The target was dual specificity protein phosphatase 1-like from Maleae, the apple and pear tribe. Its binding site lay along a helix near the N terminus, where a hydrophobic stripe ran between polar and charged side chains.

Target sequence: MDPIDESFKKQIATLLRVIHVTRCSKEDNVPCQIEEGLFLGSIGAANNKDELKNLNITHILTVANSLAPAYPNDFVYKVINVADRVCTDLKQHFDECIDYIDEATRSGGGVLVHCFVGRSRSVTIIVAYLMKKHGMSISQALEHVKSRRPQASPNAGFISQLESFERSLCADEENKTT

Starting minibinder, 73 residues: SKRMKRMLSELKEDIEEFYRESDDPEQKDAYRYLIEQIEDFEALGDGVSPQDYFNLMDSLILFALEFQKAYLQ

Here is the predicted structure of the unmutated complex.
């Protein structure tokens, strides 16, 4: 694609991001509870300070490119700067994110895991968490997440990475029994 | 270019979907405005330059930011 077409594509992406923030801030702005202390949402949930406080959320895990903390003096942030693309290596961050979620819940607070739309990146992190911490299969974890947030739909690259993660978790269990 | 024309048409389709999905009159009015600006631009035909496309998008982004500011106030 020539540089002029790329510049135009970037303008379109900018407009769509502004539109999505505006939409989500009123129409998709309540965190979805996955389990006690663990919440999932879009940028709309992340920008809803009052609801975050109401739910006793103390930690925010942002899994998105180009999203700065909205309330850095009110919440503890961790930001994983990644795009929602099939080629994005999200698996390299699974253990780091799982540990962050554990730390937040052990401190007595709640954690919001979010991305821009709340459909792929953040969902993938939550599924990885449920797999490692509760022994769920990918299907079990994703079904649980979809029961709480029906629009959950990780991209195909992230599904492949979850499959790889599942294999590594199974290998670790086998090594322990010997 | 033909690609810019196609990309603008695809953007319009996306905004039309947002219009149909929204139950909020203020958001629907904003989407209608964006759609109308794109349609007015498309009506200019083949005489437009790449710079005209950039200027259109700059104006749409500015409108969306001003709407967001007022809407979320």
């Amino acid at each position: 694609m020539d540089p002029i077409d790329e510049s135009f594509k970037k303008q379109i992406a900018t407009l769509l991001r502004v539109i999505h923030v505006t939409r989500c801030s009123k129409e998709d702005n309540v965190p979805c509870q996955i389990e006690e202390g663990l919440f999932l949402g879009s940028i709309g949930a992340a920008n809803n300070k009052d609801e975050l406080k109401n739910l006793n959320i103390t930690h925010i895990l942002t899994v998105a490119n180009s999203l700065a903390p909205a309330y850095p003096n009110d919440f503890v942030y961790k930001v994983i700067n990644v795009a929602d693309r099939v080629c994005t290596d999200l698996k390299q961050h699974f253990d780091e994110c799982i540990d962050y979620i554990d730390e937040a819940t052990r401190s007595g607070g709640g954690v919001l895991v979010h991305c821009f739309v709340g459909r792929s990146r953040s969902v993938t992190i939550i599924v990885a968490y449920l797999m490692k911490k509760h022994g769920m299969s990918i299907s079990q974890a994703l079904e649980h997440v979809k029961s709480r947030r029906p629009q959950a739909s990780p991209n195909a690259g992230f599904i492949s990475q979850l499959e790889s993660f599942e294999r590594s978790l199974c290998a670790d269990e086998e090594n322990k029994t010997t | 270019s033909k690609r810019m024309k196609r990309m603008l048409s695809e953007l319009k389709e996306d905004i039309e979907e947002f219009y149909r999905e929204s139950d909020d009159p203020e958001q629907k009015d904003a989407y209608r405005y964006l759609i109308e600006q794109i349609e007015d631009f498309e009506a200019l035909g083949d005489g437009v330059s790449p710079q005209d496309y950039f200027n259109l998008m700059d104006s749409l982004i500015l409108f969306a930011l001003e709407f967001q500011k007022a809407y979320l106030q």

In the starting complex, binder helices 1 and 3 flanked target F8, I12 and L15, while helix 2 met target I19, R23 and E27. All structures were computed models, and all binding outcomes were predictions rather than measurements. Each design was made from the template, meaning the best design so far, and compared with it.

## Design 1: M4R, Q27L

Binder M4, in helix 1, lay against target I4 and F8, while binder Q27, in helix 2, hydrogen-bonded to target E27. With both replaced, predicted binding was stronger, and this design became the template. The arginine still touched target F8 and added a salt bridge to target D5. The leucine rested on target E27, which gained a hydrogen bond from binder S22. Arginine probably suited its spot by offering both a nonpolar stem and a positive tip, although neither substitution was tested alone.

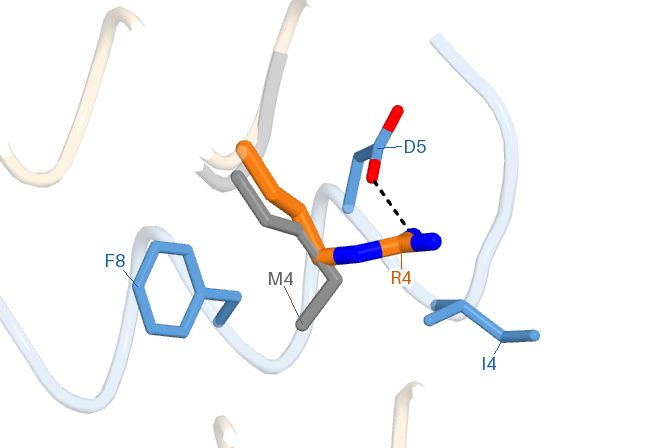
M4R beside target I4, D5 and F8, with the old side chain gray, the new one orange and target residues blue. Throughout, dashed lines are the polar contacts of just the one model drawn; the text counts only contacts that most of the models share.

## Design 2: D14E, S22A, P50D

Binder D14 and P50 only grazed target L16 and I4, respectively, and the binder's loop residue S22 hydrogen-bonded to target E27. The result was a large predicted loss. The binder adopted a different pose, with the glutamate brushing target A13 and R17 and the other new residues making no lasting contact. The contacts did not reveal which substitution caused the move.

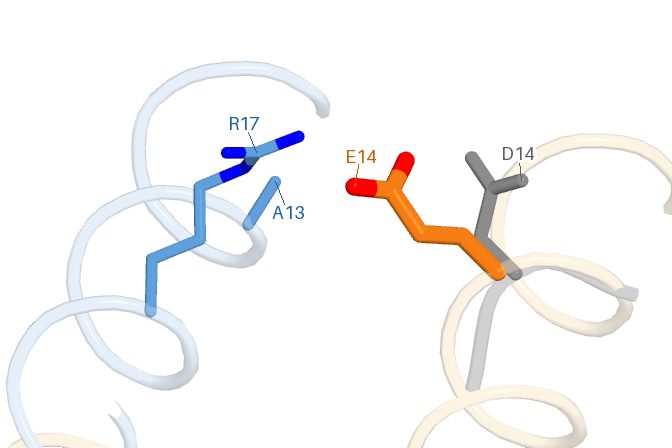
D14E near target A13 and R17, with the old binder overlaid on the new pose.

## Design 3: R4V, L34F, L72Y

Binder R4 paired with target D5 and touched F8, binder L34 met target I19, and binder L72 lay on target S25 and K26. This design ranked lower. The phenylalanine reached target L15 as well as I19, and the tyrosine hydrogen-bonded to target S25 but left K26. Valine stayed against target D5 and F8 without the salt bridge, whose loss may have outweighed the added contacts.

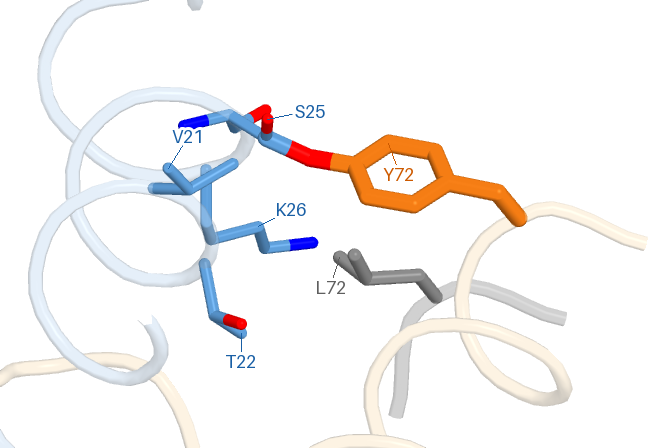
L72Y beside target V21, T22, S25 and K26.

## Design 4: F54L, D58N, L65K

In helix 3, binder F54 covered target I4, S7, F8 and Q11, binder D58 hydrogen-bonded to target Q11, and binder L65 touched target V18. Predicted binding was far weaker. The binder shifted, leaving the leucine on target F8, the asparagine just within reach of it, and the lysine on target L15. Placing a charge against the hydrophobic stripe was one plausible cost.

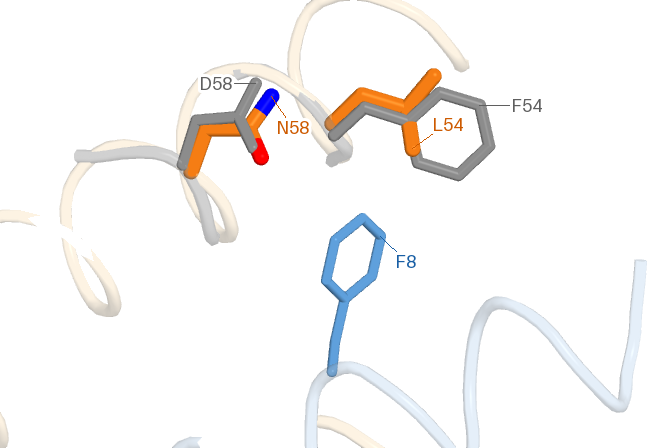
F54L and D58N near target F8, with the old binder overlaid on the new pose.

## Design 5: D58N, Y71L

Binder D58 bonded to target Q11, and binder Y71, near the end of helix 3, lay across target T22 and K26. The substitutions were predicted to destabilize the complex greatly. In a shifted pose, the asparagine skimmed target F8 and the leucine sat on target I19. D58N was common to this shift and the previous one, suggesting that aspartate helped align the helices.

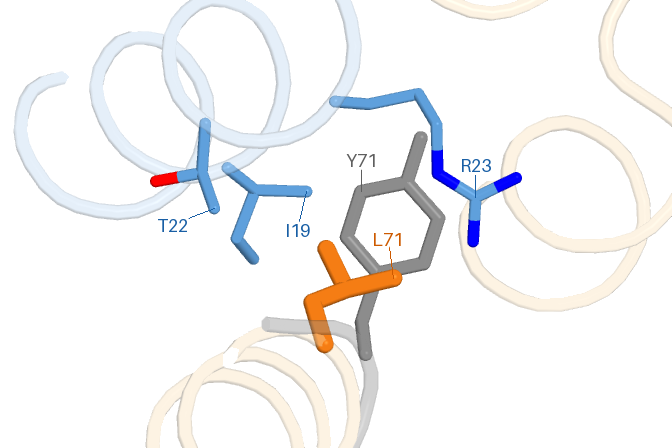
Y71L near target I19, T22 and R23, with the old binder overlaid on the new pose.

## Design 6: D24E, L72E

The binder's loop residue D24 made glancing contact with target E27, while binder L72 rested on target S25 and K26. The design ranked far lower. It could not be placed reliably on the target, so contacts offered no explanation. Loss of the nonpolar leucine, or repulsion between the longer loop acid and target E27, may have contributed.

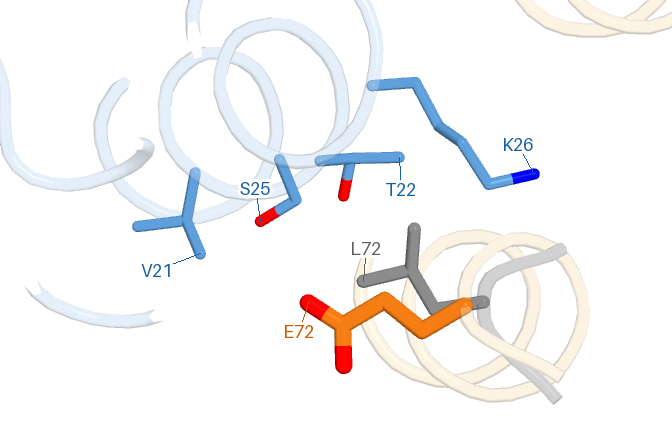
L72E overlaid on the template's pose, near target V21, T22, S25 and K26.

## Design 7: L8F, D58L, F67Q

Binder L8 touched target F8, binder D58 bonded to target Q11, and binder F67 leaned on target T22. A large predicted loss followed, with no dependable model of the complex. Possible causes included crowding by the new ring, removal of the aspartate, and loss of nonpolar surface beside target T22.

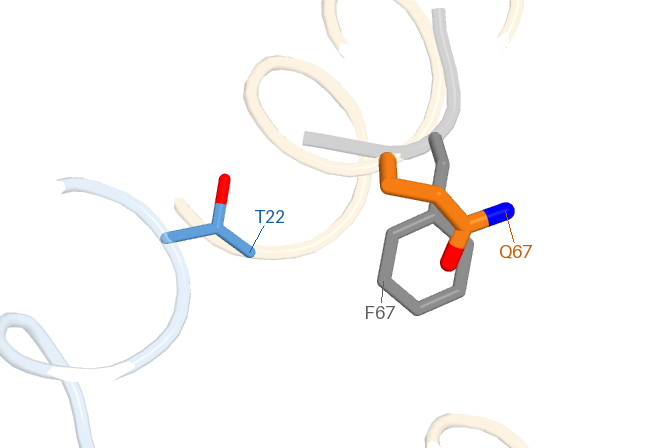
F67Q overlaid on the template's pose, near target T22.

## Design 8: S1A, L11P, L60Y

Binder S1 only brushed target D5, whereas binder L11 nestled among target I12, L15 and L16, and binder L60 also met target L15. Predicted binding became much weaker, and the pose was uncertain. Proline lacks the backbone hydrogen that a helix needs and probably disturbed helix 1, while tyrosine may have been too bulky for the center of the interface.

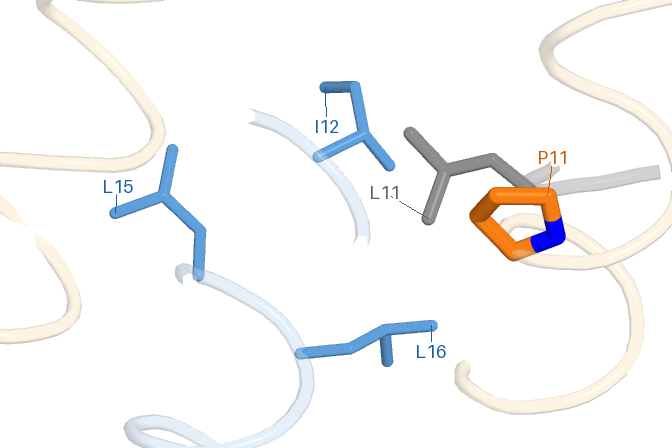
L11P beside target I12, L15 and L16.

## Design 9: L27M, Q68D

Binder L27 rested on target E27, and binder Q68, in helix 3, lay against target T22 and hydrogen-bonded to it. This pair ranked far below the template, and no trustworthy pose emerged. Aspartate is shorter than glutamine and has no amide, so it may have failed to keep that bond.

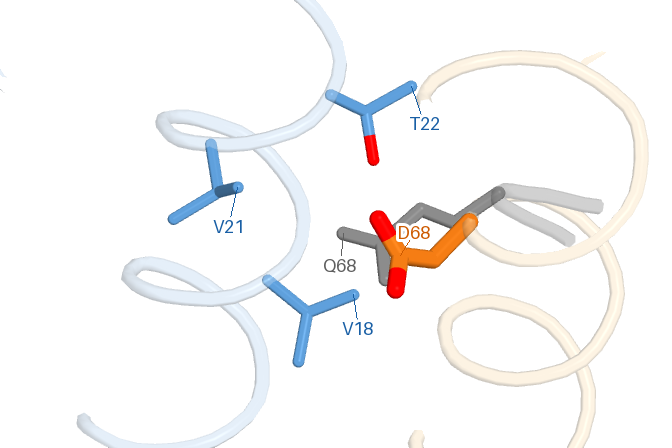
Q68D overlaid on the template's pose, near target V18, V21 and T22.

## Design 10: L60I, Q68H

Binder L60 contacted target L15, and binder Q68 bonded to target T22. The predicted loss was large, and the binder's position was unresolved. Histidine can form hydrogen bonds, but its rigid ring may not have matched glutamine's reach. Isoleucine, which branches near the backbone, could also have fitted poorly.

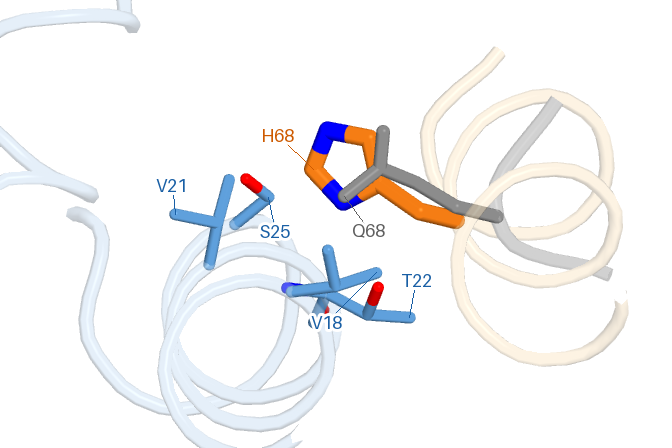
Q68H overlaid on the template's pose, near target V18, V21, T22 and S25.

## Design 11: Q68L, L72M

Binder Q68 bonded to target T22, and one turn later binder L72 met target S25 and K26. Replacing them was predicted to destabilize the complex severely. The new leucine lay on target V18 and I19 without the hydrogen bond, and the methionine scarcely reached target T22. Acidic, aromatic and aliphatic replacements of binder Q68 had now all accompanied large losses, which pointed to a specific role for glutamine, though none was tested alone.

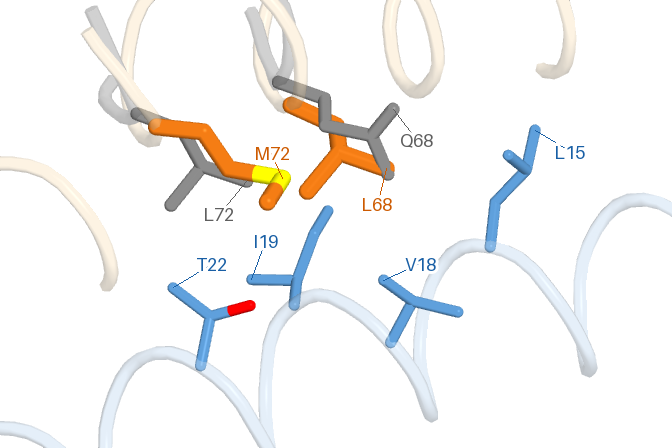
Q68L and L72M near target L15, V18, I19 and T22, with the old binder overlaid on the new pose.

## Design 12: F54W, I61M

Binder F54 sat among target I4, S7, F8 and Q11, and binder I61 among target Q11, T14 and L15. The design ranked much lower and had no reliable pose. Enlarging the ring while exchanging a branched side chain for a flexible one may have spoiled the fit of helix 3.

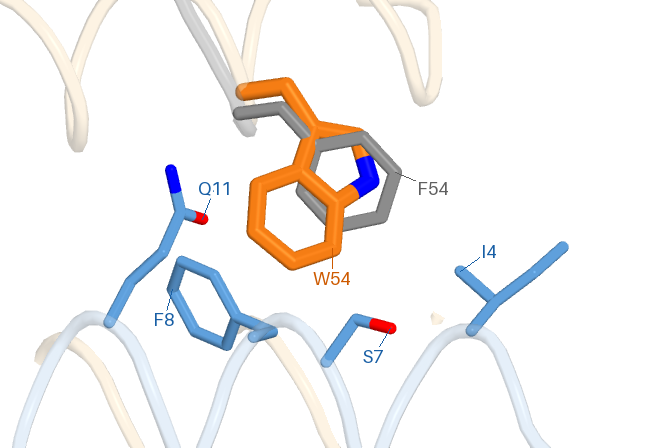
F54W overlaid on the template's pose, near target I4, S7, F8 and Q11.

## Design 13: R3S, L8I

Binder R3 lay against target M1 and D5, and binder L8 against target F8. Predicted binding was essentially unchanged, and the template was kept. Serine hydrogen-bonded to target D5 and isoleucine still touched target F8, so each apparently stood in adequately for its predecessor.

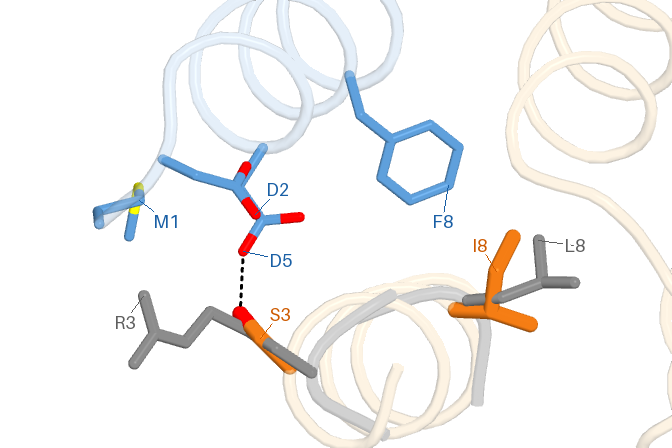
R3S and L8I beside target M1, D2, D5 and F8.

## Design 14: F18A, Y53R

Binder F18, in helix 1, spanned target I19, H20 and R23, while binder Y53, in helix 3, touched target F8. Predicted binding was far weaker, with no well-defined arrangement of the chains. Alanine may have left a gap, and arginine may have brought charge too close to the hydrophobic center.

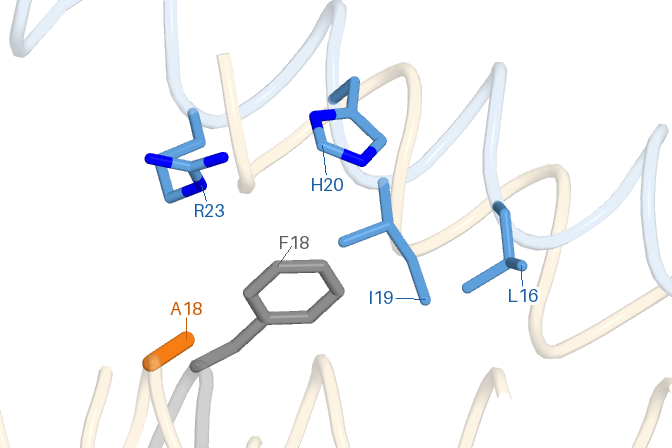
F18A overlaid on the template's pose, near target L16, I19, H20 and R23.

## Design 15: D23K, Y71L

The binder's loop residue D23 lightly touched target E27, and binder Y71 covered target T22 and K26. The substitutions gave a predicted gain and were carried into a new template. The lysine residue made a backbone hydrogen bond with target E27, neighboring binder D24 gained a salt bridge to target K26, and the leucine stayed on target K26. Removing a negative charge near target E27 probably let the loop settle closer. Y71L had also appeared in design 5, so its acceptance here cast further suspicion on D58N.

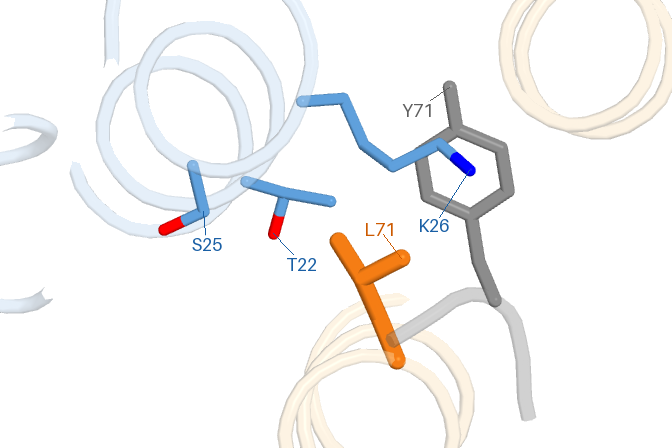
Y71L beside target T22, S25 and K26.

## Design 16: F54W, M57F

Binder F54 contacted target I4, S7, F8 and Q11, and binder M57 contacted target F8, Q11, I12 and L15. The design ranked about level with the template, which was retained. Both new rings touched target F8 and Q11, but tryptophan gave up target I4 and S7, and phenylalanine gave up target L15. A new salt bridge from binder R4 to target D2 may have compensated. Binder D58 lost its hydrogen bond to target Q11, so that bond alone seemed not to explain the earlier losses. Tolerance of tryptophan here also made I61M the likelier problem in design 12.

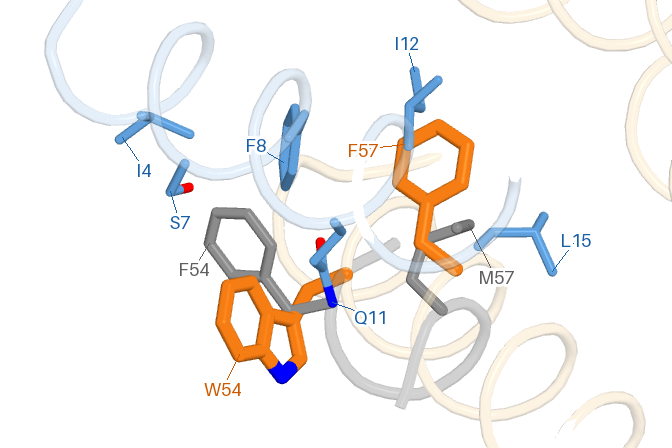
F54W and M57F beside target I4, S7, F8, Q11, I12 and L15.

## Design 17: F18L, S22A, F54L

In this template, binder F18 touched target I19 and R23, binder S22 bonded to target E27, and binder F54 covered target I4, S7, F8 and Q11. The substitutions were predicted to stabilize the complex and were kept. Binder L18 met target H20 and R23, while the alanine lost the hydrogen bond. Binder L54 preserved the ring's contacts, including a backbone hydrogen bond with target Q11, and binder P50 settled onto target I4. The smaller leucines may have allowed a closer fit. S22A and F54L had each appeared in a much lower-ranked design, showing how a substitution's companions could obscure its effect.

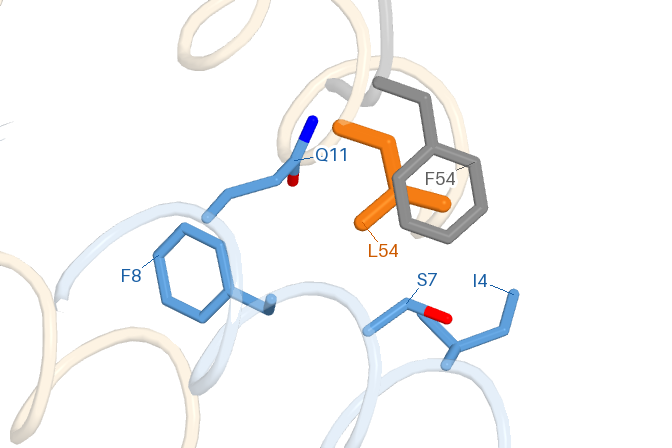
F54L beside target I4, S7, F8 and Q11.

## The resulting binder

Design 17 was the best overall, with predicted binding far stronger than at the start. It carried M4R, F18L, S22A, D23K, Q27L, F54L and Y71L.

Final sequence: SKRRKRMLSELKEDIEELYREAKDPELKDAYRYLIEQIEDFEALGDGVSPQDYLNLMDSLILFALEFQKALLQ

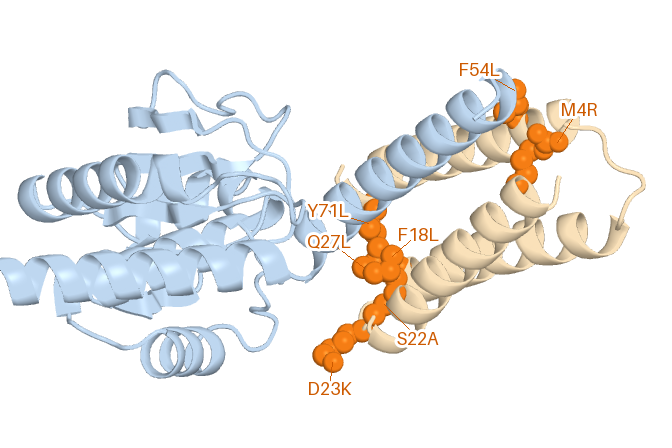
The final complex, with the target pale blue, the binder pale orange and side chains that differ from the start as orange spheres.

The predictions favored continuous nonpolar cover along the target helix. Binder M7, L11, Y53, L54, M57, L60 and I61 surrounded target F8, I12 and L15, while binder I15, Y31, L34, A64 and L65 extended the cover to target V18 and I19. Leucine sufficed at binder positions 18, 54 and 71, and larger rings at 54 and 57 brought no advantage.

Around this stripe, the favored designs matched the target's polar groups. They had arginine at binder position 4 near target D2 and D5, lysine at binder position 23 near target E27, aspartate at binder position 58 beside target Q11, and glutamine at binder position 68 bonded to target T22. Leucines at binder positions 27 and 72 covered the far end of the site.

The predictions disfavored designs that replaced binder D58, I61, Q68 or L72, put proline within helix 1, cut binder position 18 down to alanine, or brought charge against the hydrophobic stripe at binder positions 53 or 65. Because substitutions always came in groups, each of these single-position preferences remained an inference.